Side-chain changes in a minibinder for N5-carboxyaminoimidazole ribonucleotide mutase

The binder covered a surface of bacterial N5-carboxyaminoimidazole ribonucleotide mutase formed by a helix, a neighbouring strand, nearby loops and a proline-rich N-terminal tail. The 91-residue minibinder met this surface with three helices. Every structure and binding outcome here came from computation, not experiment.

Target sequence: MSPNAPATPATPSPVEETRDNPIVGIIMGSQSDIKVMMAAAELFRQFNIPHEFTLVSAHRTPHRLIDYAESARKRGLRVLIAGGGGAAHLPGMVAAFTTLPVIGVPINSSTSIRGLDSVLSMLQMPAGVPVATVAIDGATNAAILATQILGLTNARLVDALEKYRTSLKDKVMRTIDELRKGGFNEE

Starting binder: PSDDERLDDILLDLQPAVERNMREVRRDKSLTAKQVREMFARAFNKAYRRLRKLLAESTESEEVLERFYKNFMFFATFQGDQLMRAFRASR

The predicted pose of the binder on its target:
Amino acid sequence: MSPNAPATPATPSPVEETRDNPIVGIIMGSQSDIKVMMAAAELFRQFNIPHEFTLVSAHRTPHRLIDYAESARKRGLRVLIAGGGGAAHLPGMVAAFTTLPVIGVPINSSTSIRGLDSVLSMLQMPAGVPVATVAIDGATNAAILATQILGLTNARLVDALEKYRTSLKDKVMRTIDELRKGGFNEE
Amino acid sequence: PSDDERLDDILLDLQPAVERNMREVRRDKSLTAKQVREMFARAFNKAYRRLRKLLAESTESEEVLERFYKNFMFFATFQGDQLMRAFRASR
């Protein structure tokens, strides 16, 4: 696959999938976090949950961090998902400036100690300023948890979560059936 | 700065340009969808030219350069979609 960007300055025509304002904010400190955090956006598209996806650099744009966190609730956001690698300060700092729930996604980045530093930076928050931390690179579970929070006041999302849970069960049963049919060791 | 940091700078500059566009869209009810897409295209094309320069100057592997391109396109497309959502919500 070619690494060269097309020479023509082409803007893709934006595709509008929903007309509602975002109710979940997905934030991260670096473009290097995008690959992990995309999984949360994909889940919200599947559940038809309006969301935003943006960079907030704690070290390069600290005023933007404060403005983002303090304005989130009145902009209609209900839950924030914040990802970061290394000594990831973004989730804890955002949590300090908002009353919204903040779910932290520790990321195994090139500057991390296999993601452990990211985990600890989010877990070891002082009393009163929590970050609900999922597993390393666990953006899908962050999105599930956010959906569970939203589902407290939205029955459609409860139904979506139940269908999702059923689909996981069905996938396991299909795998077992394939192994039994001799896909492995003549079961 | 590293190539990762250069891409961060490109995206960190694109994002506030789109936020300014969203504020203008909310304030000026006379804007048409075409005009709003043109506003986004200007911000996108500026960022895209910087991306092209980064990719041309980079010594990273082909795999890394493709990831840079994919990350940029995903982020930029998402910002364009957010702008159009703000436009339609404000009418």
């Amino acid at each position: 696959m070619s690494p060269n960007a097309p020479a023509t300055p082409a803007t893709p025509s934006p595709v509008e999938e929903t007309r509602d304002n975002p109710i979940v904010g997905i934030i991260m400190g670096s473009q290097s976090d995008i690959k992990v955090m995309m999984a949360a956006a994909e889940l919200f598209r599947q559940f038809n949950i309006p969301h935003e996806f943006t960079l907030v650099s704690a070290h390069r744009t600290p005023h933007r961090l404060i403005d983002y966190a303090e304005s989130a609730r009145k902009r209609g956001l209900r839950v924030l998902i914040a990802g970061g690698g290394g000594a990831a300060h973004l989730p804890g700092m955002v949590a300090a400036f908002t009353t919204l729930p903040v779910i932290g996604v520790p990321i195994n980045s090139s500057t991390s100690i296999r993601g452990l530093d990211s985990v600890l930076s989010m877990l070891q928050m002082p009393a009163g300023v929590p970050v609900a931390t999922v597993a390393i690179d666990g953006a899908t579970n962050a999105a599930i948890l956010a959906t569970q929070i939203l589902g407290l006041t939205n029955a459609r999302l409860v139904d979506a979560l139940e269908k999702y849970r059923t689909s996981l069960k069905d996938k396991v049963m299909r795998t077992i059936d394939e192994l039994r049919k001799g896909g492995f060791n003549e079961e | 700065p590293s190539d990762d940091e250069r891409l961060d700078d490109i995206l960190l500059d694109l994002q506030p340009a789109v936020e300014r566009n969203m504020r203008e869209v909310r304030r000026d009810k006379s804007l048409t969808a075409k005009q709003v897409r043109e506003m986004f295209a200007r911000a996108f094309n500026k960022a895209y030219r910087r991306l092209r320069k980064l990719l041309a100057e980079s010594t990273e592997s082909e795999e890394v350069l493709e990831r840079f391109y994919k990350n940029f396109m995903f982020f930029a497309t998402f910002q364009g979609d957010q702008l159009m959502r703000a436009f339609r919500a404000s009418r």

Each mutant was built on and compared with the baseline, the best design up to that point.

With L12E+R88L engineered into the binder, the target was predicted to find it an essentially unchanged partner. Binder position 12 traded packing on target Leu55, Ser57 and Arg60 for a salt bridge to Arg60. Replacing binder Arg88 removed both a salt bridge to target Glu16 and a like charge near Arg19, so gains and losses may have cancelled.

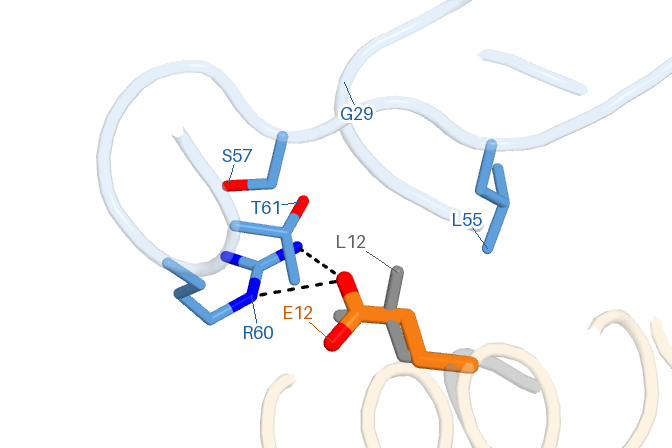
L12E near target Leu55, Ser57 and Arg60, with the old side chain gray, the new one orange and target residues blue. Each close-up shows one of several predicted models, with close polar atoms joined by dashes; the discussion ignores those that don't recur across predictions.

In summary, N71I+R85H was a large predicted setback. Binder Asn71 had hydrogen-bonded to target Gln31, and binder Arg85 to target Glu16 and the His51 backbone. The mutant could not be placed reliably, so its contacts offered no explanation.

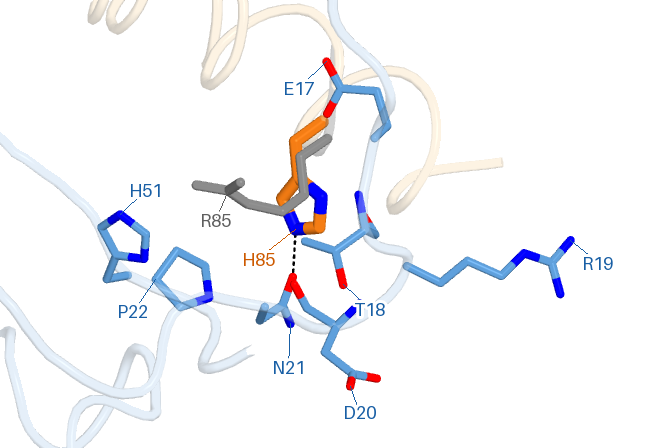
R85H beside target Arg19, Asp20 and His51.

The outcome of E66Y+K70I was a computed loss of binding. Both original side chains had rested on target Met1. Neither replacement kept a steady contact and the binder shifted, suggesting a loosened hold on the tip of the tail.

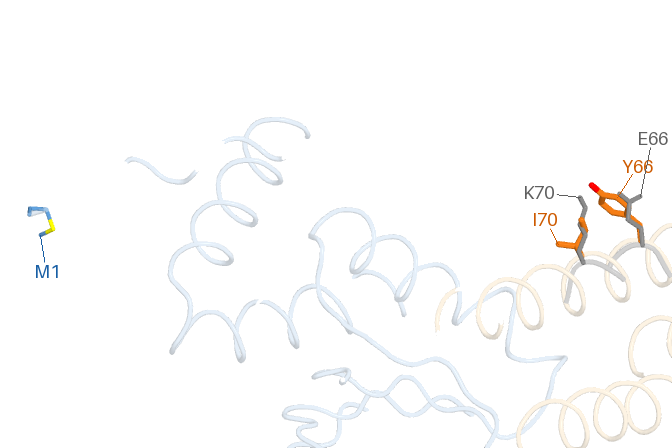
E66Y+K70I beside target Met1.

Given R52L+E66Y, the binder was expected to be a looser partner. Leucine could not reproduce the hydrogen bond from binder Arg52 to the target's Ala7 backbone, and binder Tyr66 again missed target Met1. The binder moved and gained contacts with target Arg60 and Asp20, apparently too little compensation.

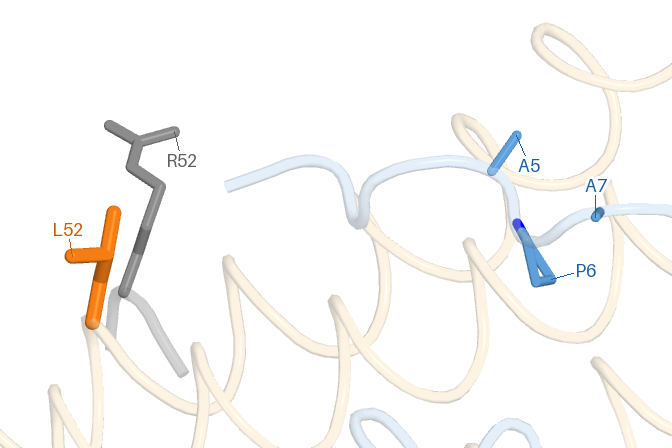
R52L with target Ala5, Pro6 and Ala7.

Y69K+F78M amounted to a neutral change in predicted binding. Binder Lys69 gave up the tyrosine's packing on target Ala5 and Pro6. Binder Phe78 had lain across target His51, Glu52 and Phe53, whereas methionine reached only Phe53. Neither of the binder's lost rings seemed essential.

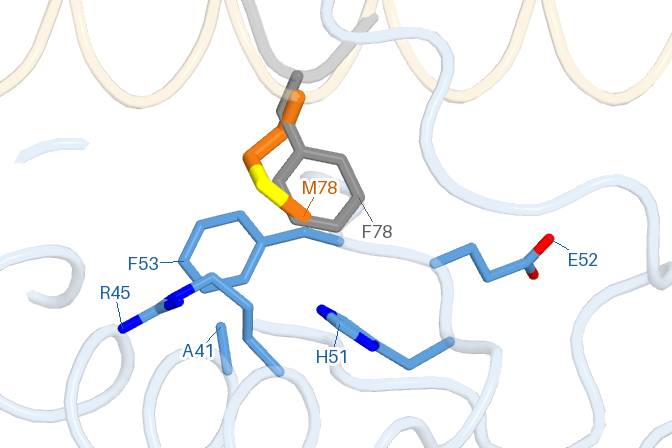
F78M against target His51, Glu52 and Phe53.

The outcome of L65I+F78H was no real change in modelled binding. Binder Leu65 had only grazed target Pro3, so there was little to lose. Binder His78 still lay against target His51 and Phe53, suggesting that this site tolerated a more polar ring.

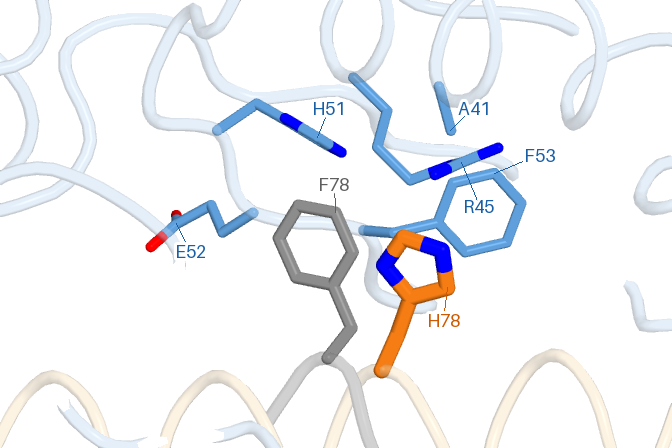
F78H near target Arg45, His51 and Phe53.

With E62R+F68I installed, the target was expected to hold the binder about as before. Binder Arg62 left target Pro3 and merely brushed Met1, while binder Ile68 lost the packing on target Gln31. Both original contacts appeared dispensable.

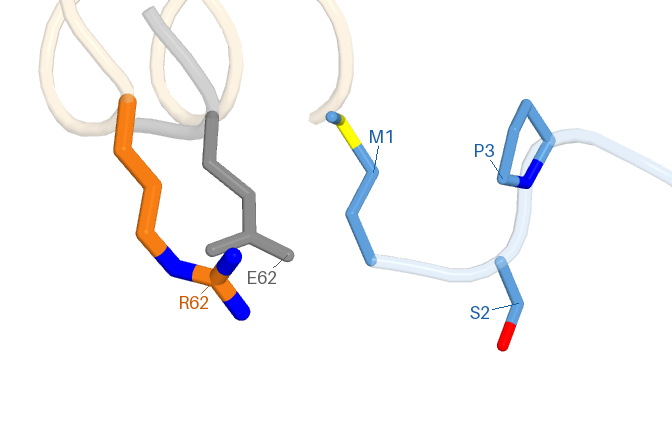
E62R beside target Met1, Ser2 and Pro3.

In summary, F78E+R88D was a predicted improvement, and it became the baseline. Binder Glu78 kept the packing on target Phe53 while adding a salt bridge to Arg45 and a hydrogen bond to His51, neither available to a phenyl ring. The binder shifted, bringing its Asp81 to target Arg45 as well. Binder Asp88 made no lasting contact, so the glutamate was the likelier cause, though it was not tested alone.

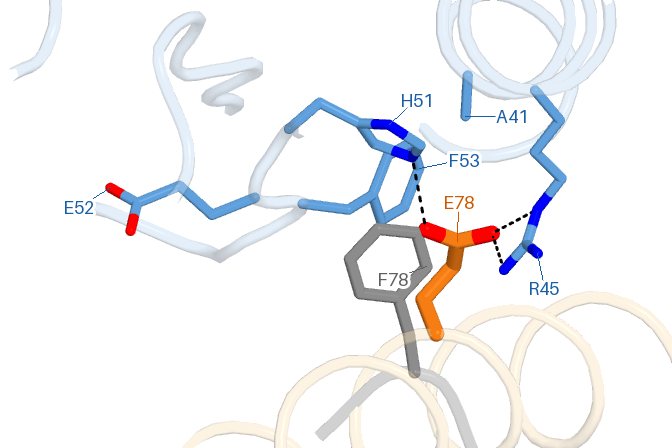
F78E among target Arg45, His51 and Phe53.

The outcome of L7Y+N71Q was a large loss of predicted binding. Binder Tyr7 still touched target Gln31, but binder Gln71 lost the hydrogen bonds to that residue and lay against target Ile34 and Lys35. The binder moved, and its Asp8 left target Ser30. The longer amide may have been unable to match asparagine's geometry.

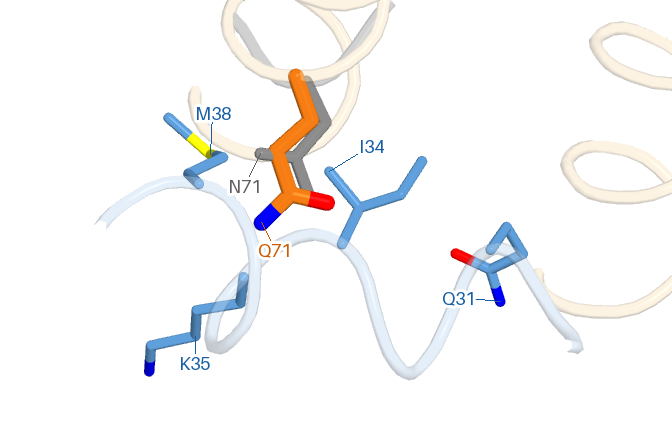
N71Q near target Gln31, Ile34 and Lys35, with the old binder overlaid on the new pose.

Carrying F75Y+D81A, the binder was computed to be about as tight a partner. Its Tyr75 kept the ring's packing on target Ile34, Phe53, Thr54 and Leu55, adding hydrogen bonds to Thr54 and the Leu55 backbone as the pose shifted. Binder Ala81 touched target Pro14 but gave up the Arg45 salt bridge, perhaps offsetting that gain.

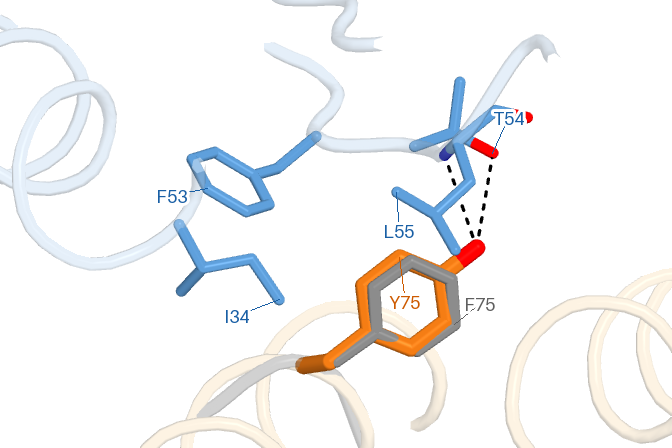
F75Y near target Ile34, Thr54 and Leu55, with the old binder overlaid on the new pose.

P16E+T77R amounted to a predicted improvement and was carried forward as the baseline. Binder position 16 had no steady contact before or after. Binder Arg77, unlike the short threonine, reached target Pro12 and Arg45, despite sharing the latter's charge. The binder resettled, its Phe40, Phe44 and Tyr48 gaining contacts along the target's tail. These additions plausibly outweighed the repulsion, although the mutations were not separated.

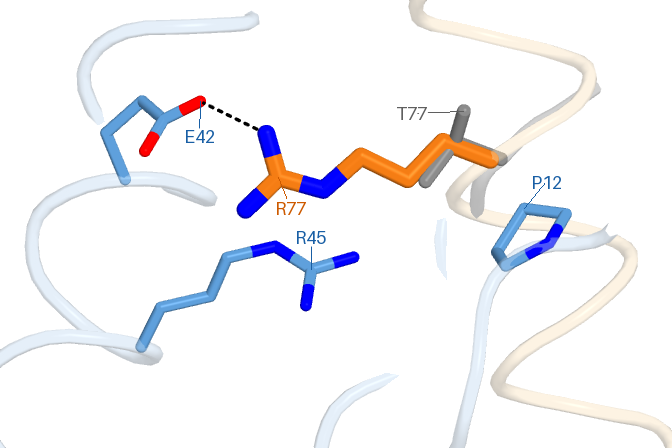
T77R near target Pro12, Glu42 and Arg45, with the old binder overlaid on the new pose.

The outcome of Y69M+N71L was a loss of modelled binding. Binder Met69 left target Ala5, and binder Leu71 packed against target Ile34 and Lys35 without hydrogen-bonding to Gln31. Since losing binder Tyr69 had been tolerated earlier, the missing amide was the likelier cause.

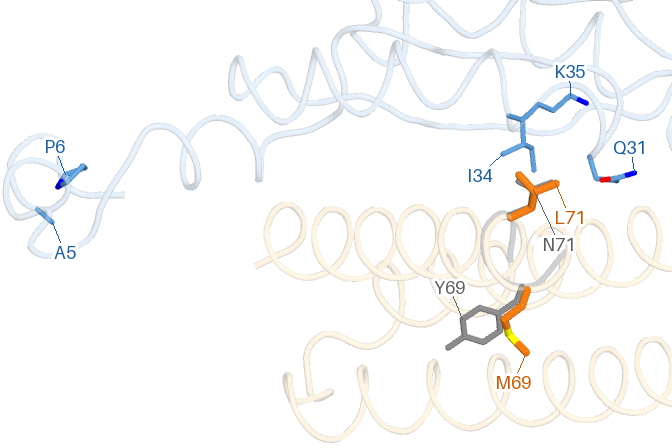
Y69M+N71L with target Ala5, Gln31, Ile34 and Lys35.

With R37K+F74V engineered in, the target was predicted to find the binder a looser partner. Binder position 37 made no steady contact either way. Binder Phe74 had spanned target Met38, Ala41, Glu42 and Phe53, whereas valine reached only Ile34 and Met38, probably underfilling the space between helix and strand.

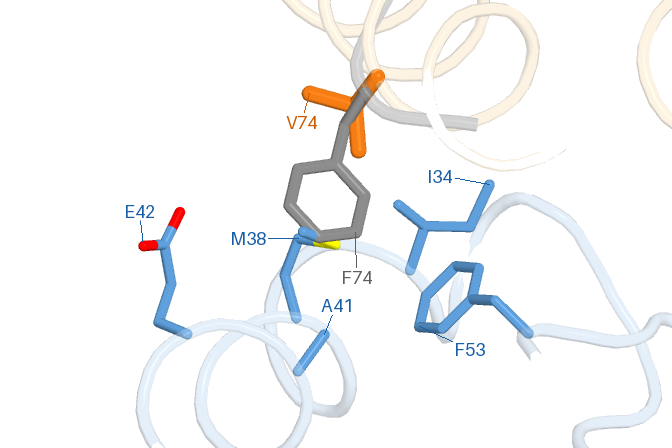
F74V among target Ile34, Met38, Ala41 and Phe53.

In summary, Q15I+E78H was a large computed setback. Binder Ile15 packed against target Leu55 and Arg64 but lost glutamine's hydrogen bond to the Leu55 backbone. Binder His78 kept target Phe53 but lost Arg45 and His51. Packing apparently could not replace these polar bonds.

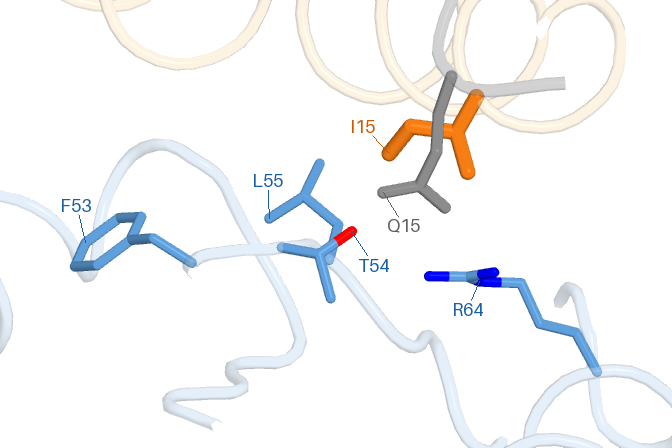
Q15I beside target Thr54, Leu55 and Arg64.

The outcome of R67E+F68Y was no real change in predicted binding. Binder Glu67 turned a like-charge approach to target Lys35 into a salt bridge, and binder Tyr68 stayed on target Gln31. The contacts did not explain why the better charge match brought no benefit, and the baseline stood.

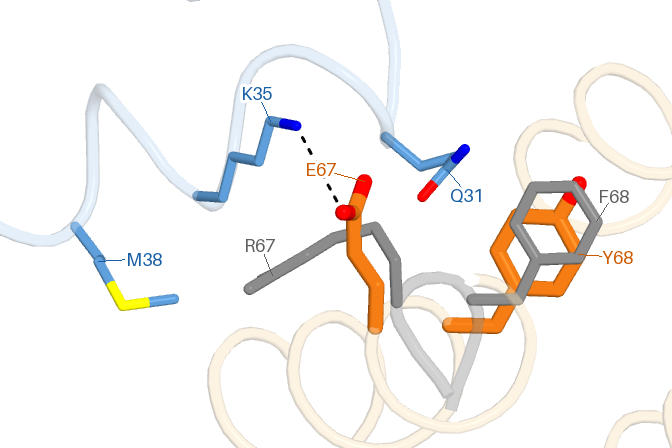
R67E+F68Y with target Gln31, Lys35 and Met38.

Given E78P+R85K, the binder was expected to be a far looser partner. Its Pro78 lost all of the glutamate's contacts and may have distorted the third helix, since proline lacks a backbone amide hydrogen. Binder Lys85 exchanged a hydrogen bond to the target's His51 backbone for a salt bridge to Asp20. The binder also shifted, losing packing on target Leu55 and Thr11.

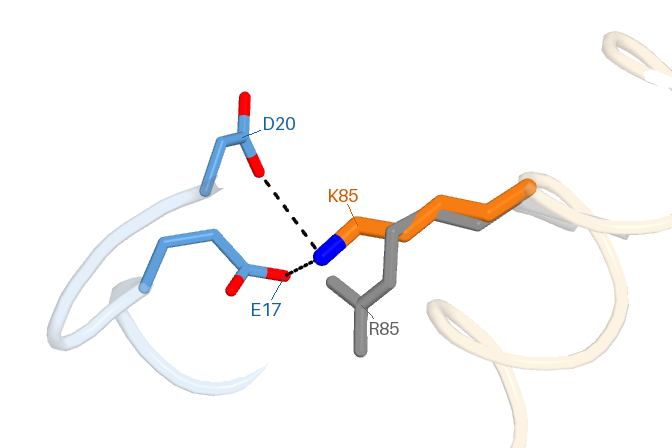
R85K near target Glu17 and Asp20, with the old binder overlaid on the new pose.

L12E+E78F amounted to a predicted setback. Binder Glu12 again traded target Leu55 for a salt bridge to Arg60. Binder Phe78 lay along the strand without the bonds to target Arg45 and His51. Because L12E had appeared in a neutral mutant, the loss pointed to position 78.

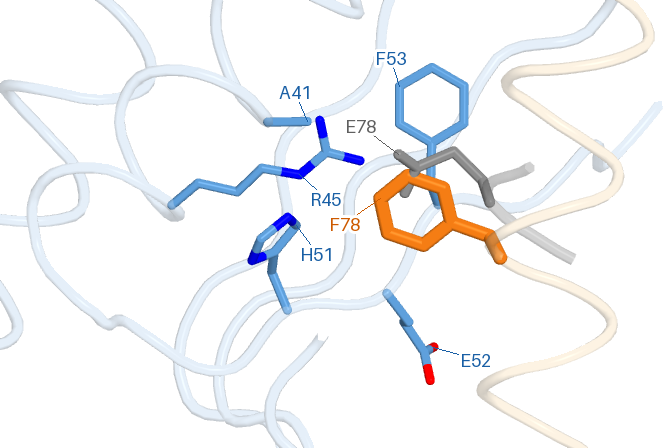
E78F against target Arg45, His51, Glu52 and Phe53.

The best design overall carried P16E+T77R+F78E+R88D. It was predicted to bind far better than the start, and its interface was modelled with confidence.

Final binder: PSDDERLDDILLDLQEAVERNMREVRRDKSLTAKQVREMFARAFNKAYRRLRKLLAESTESEEVLERFYKNFMFFAREQGDQLMRAFDASR

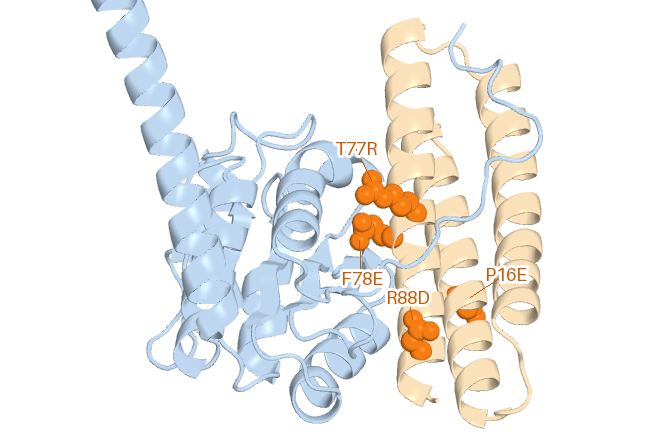
The final complex, with the target pale blue, the binder pale orange and side chains differing from the start as orange spheres.

Because mutations came in pairs, preferences at single positions remained inferences. The predictions favored an interface carried by the binder's third helix: a short amide at 71 to hydrogen-bond with target Gln31, a large aromatic at 74 against target Met38 and Phe53, and glutamate at 78 facing target Arg45 and His51. Arginine at 77 accompanied closer contact with the tail, and either phenylalanine or tyrosine served at 75. The predictions also favored keeping binder Gln15, Arg52 and Arg85, each of which had hydrogen-bonded to target backbone. They disfavored a longer or nonpolar residue at binder position 71, a small one at 74, tyrosine at 66, and giving up the acid at 78. New salt bridges from binder positions 12 and 67 brought no evident gain in predicted binding.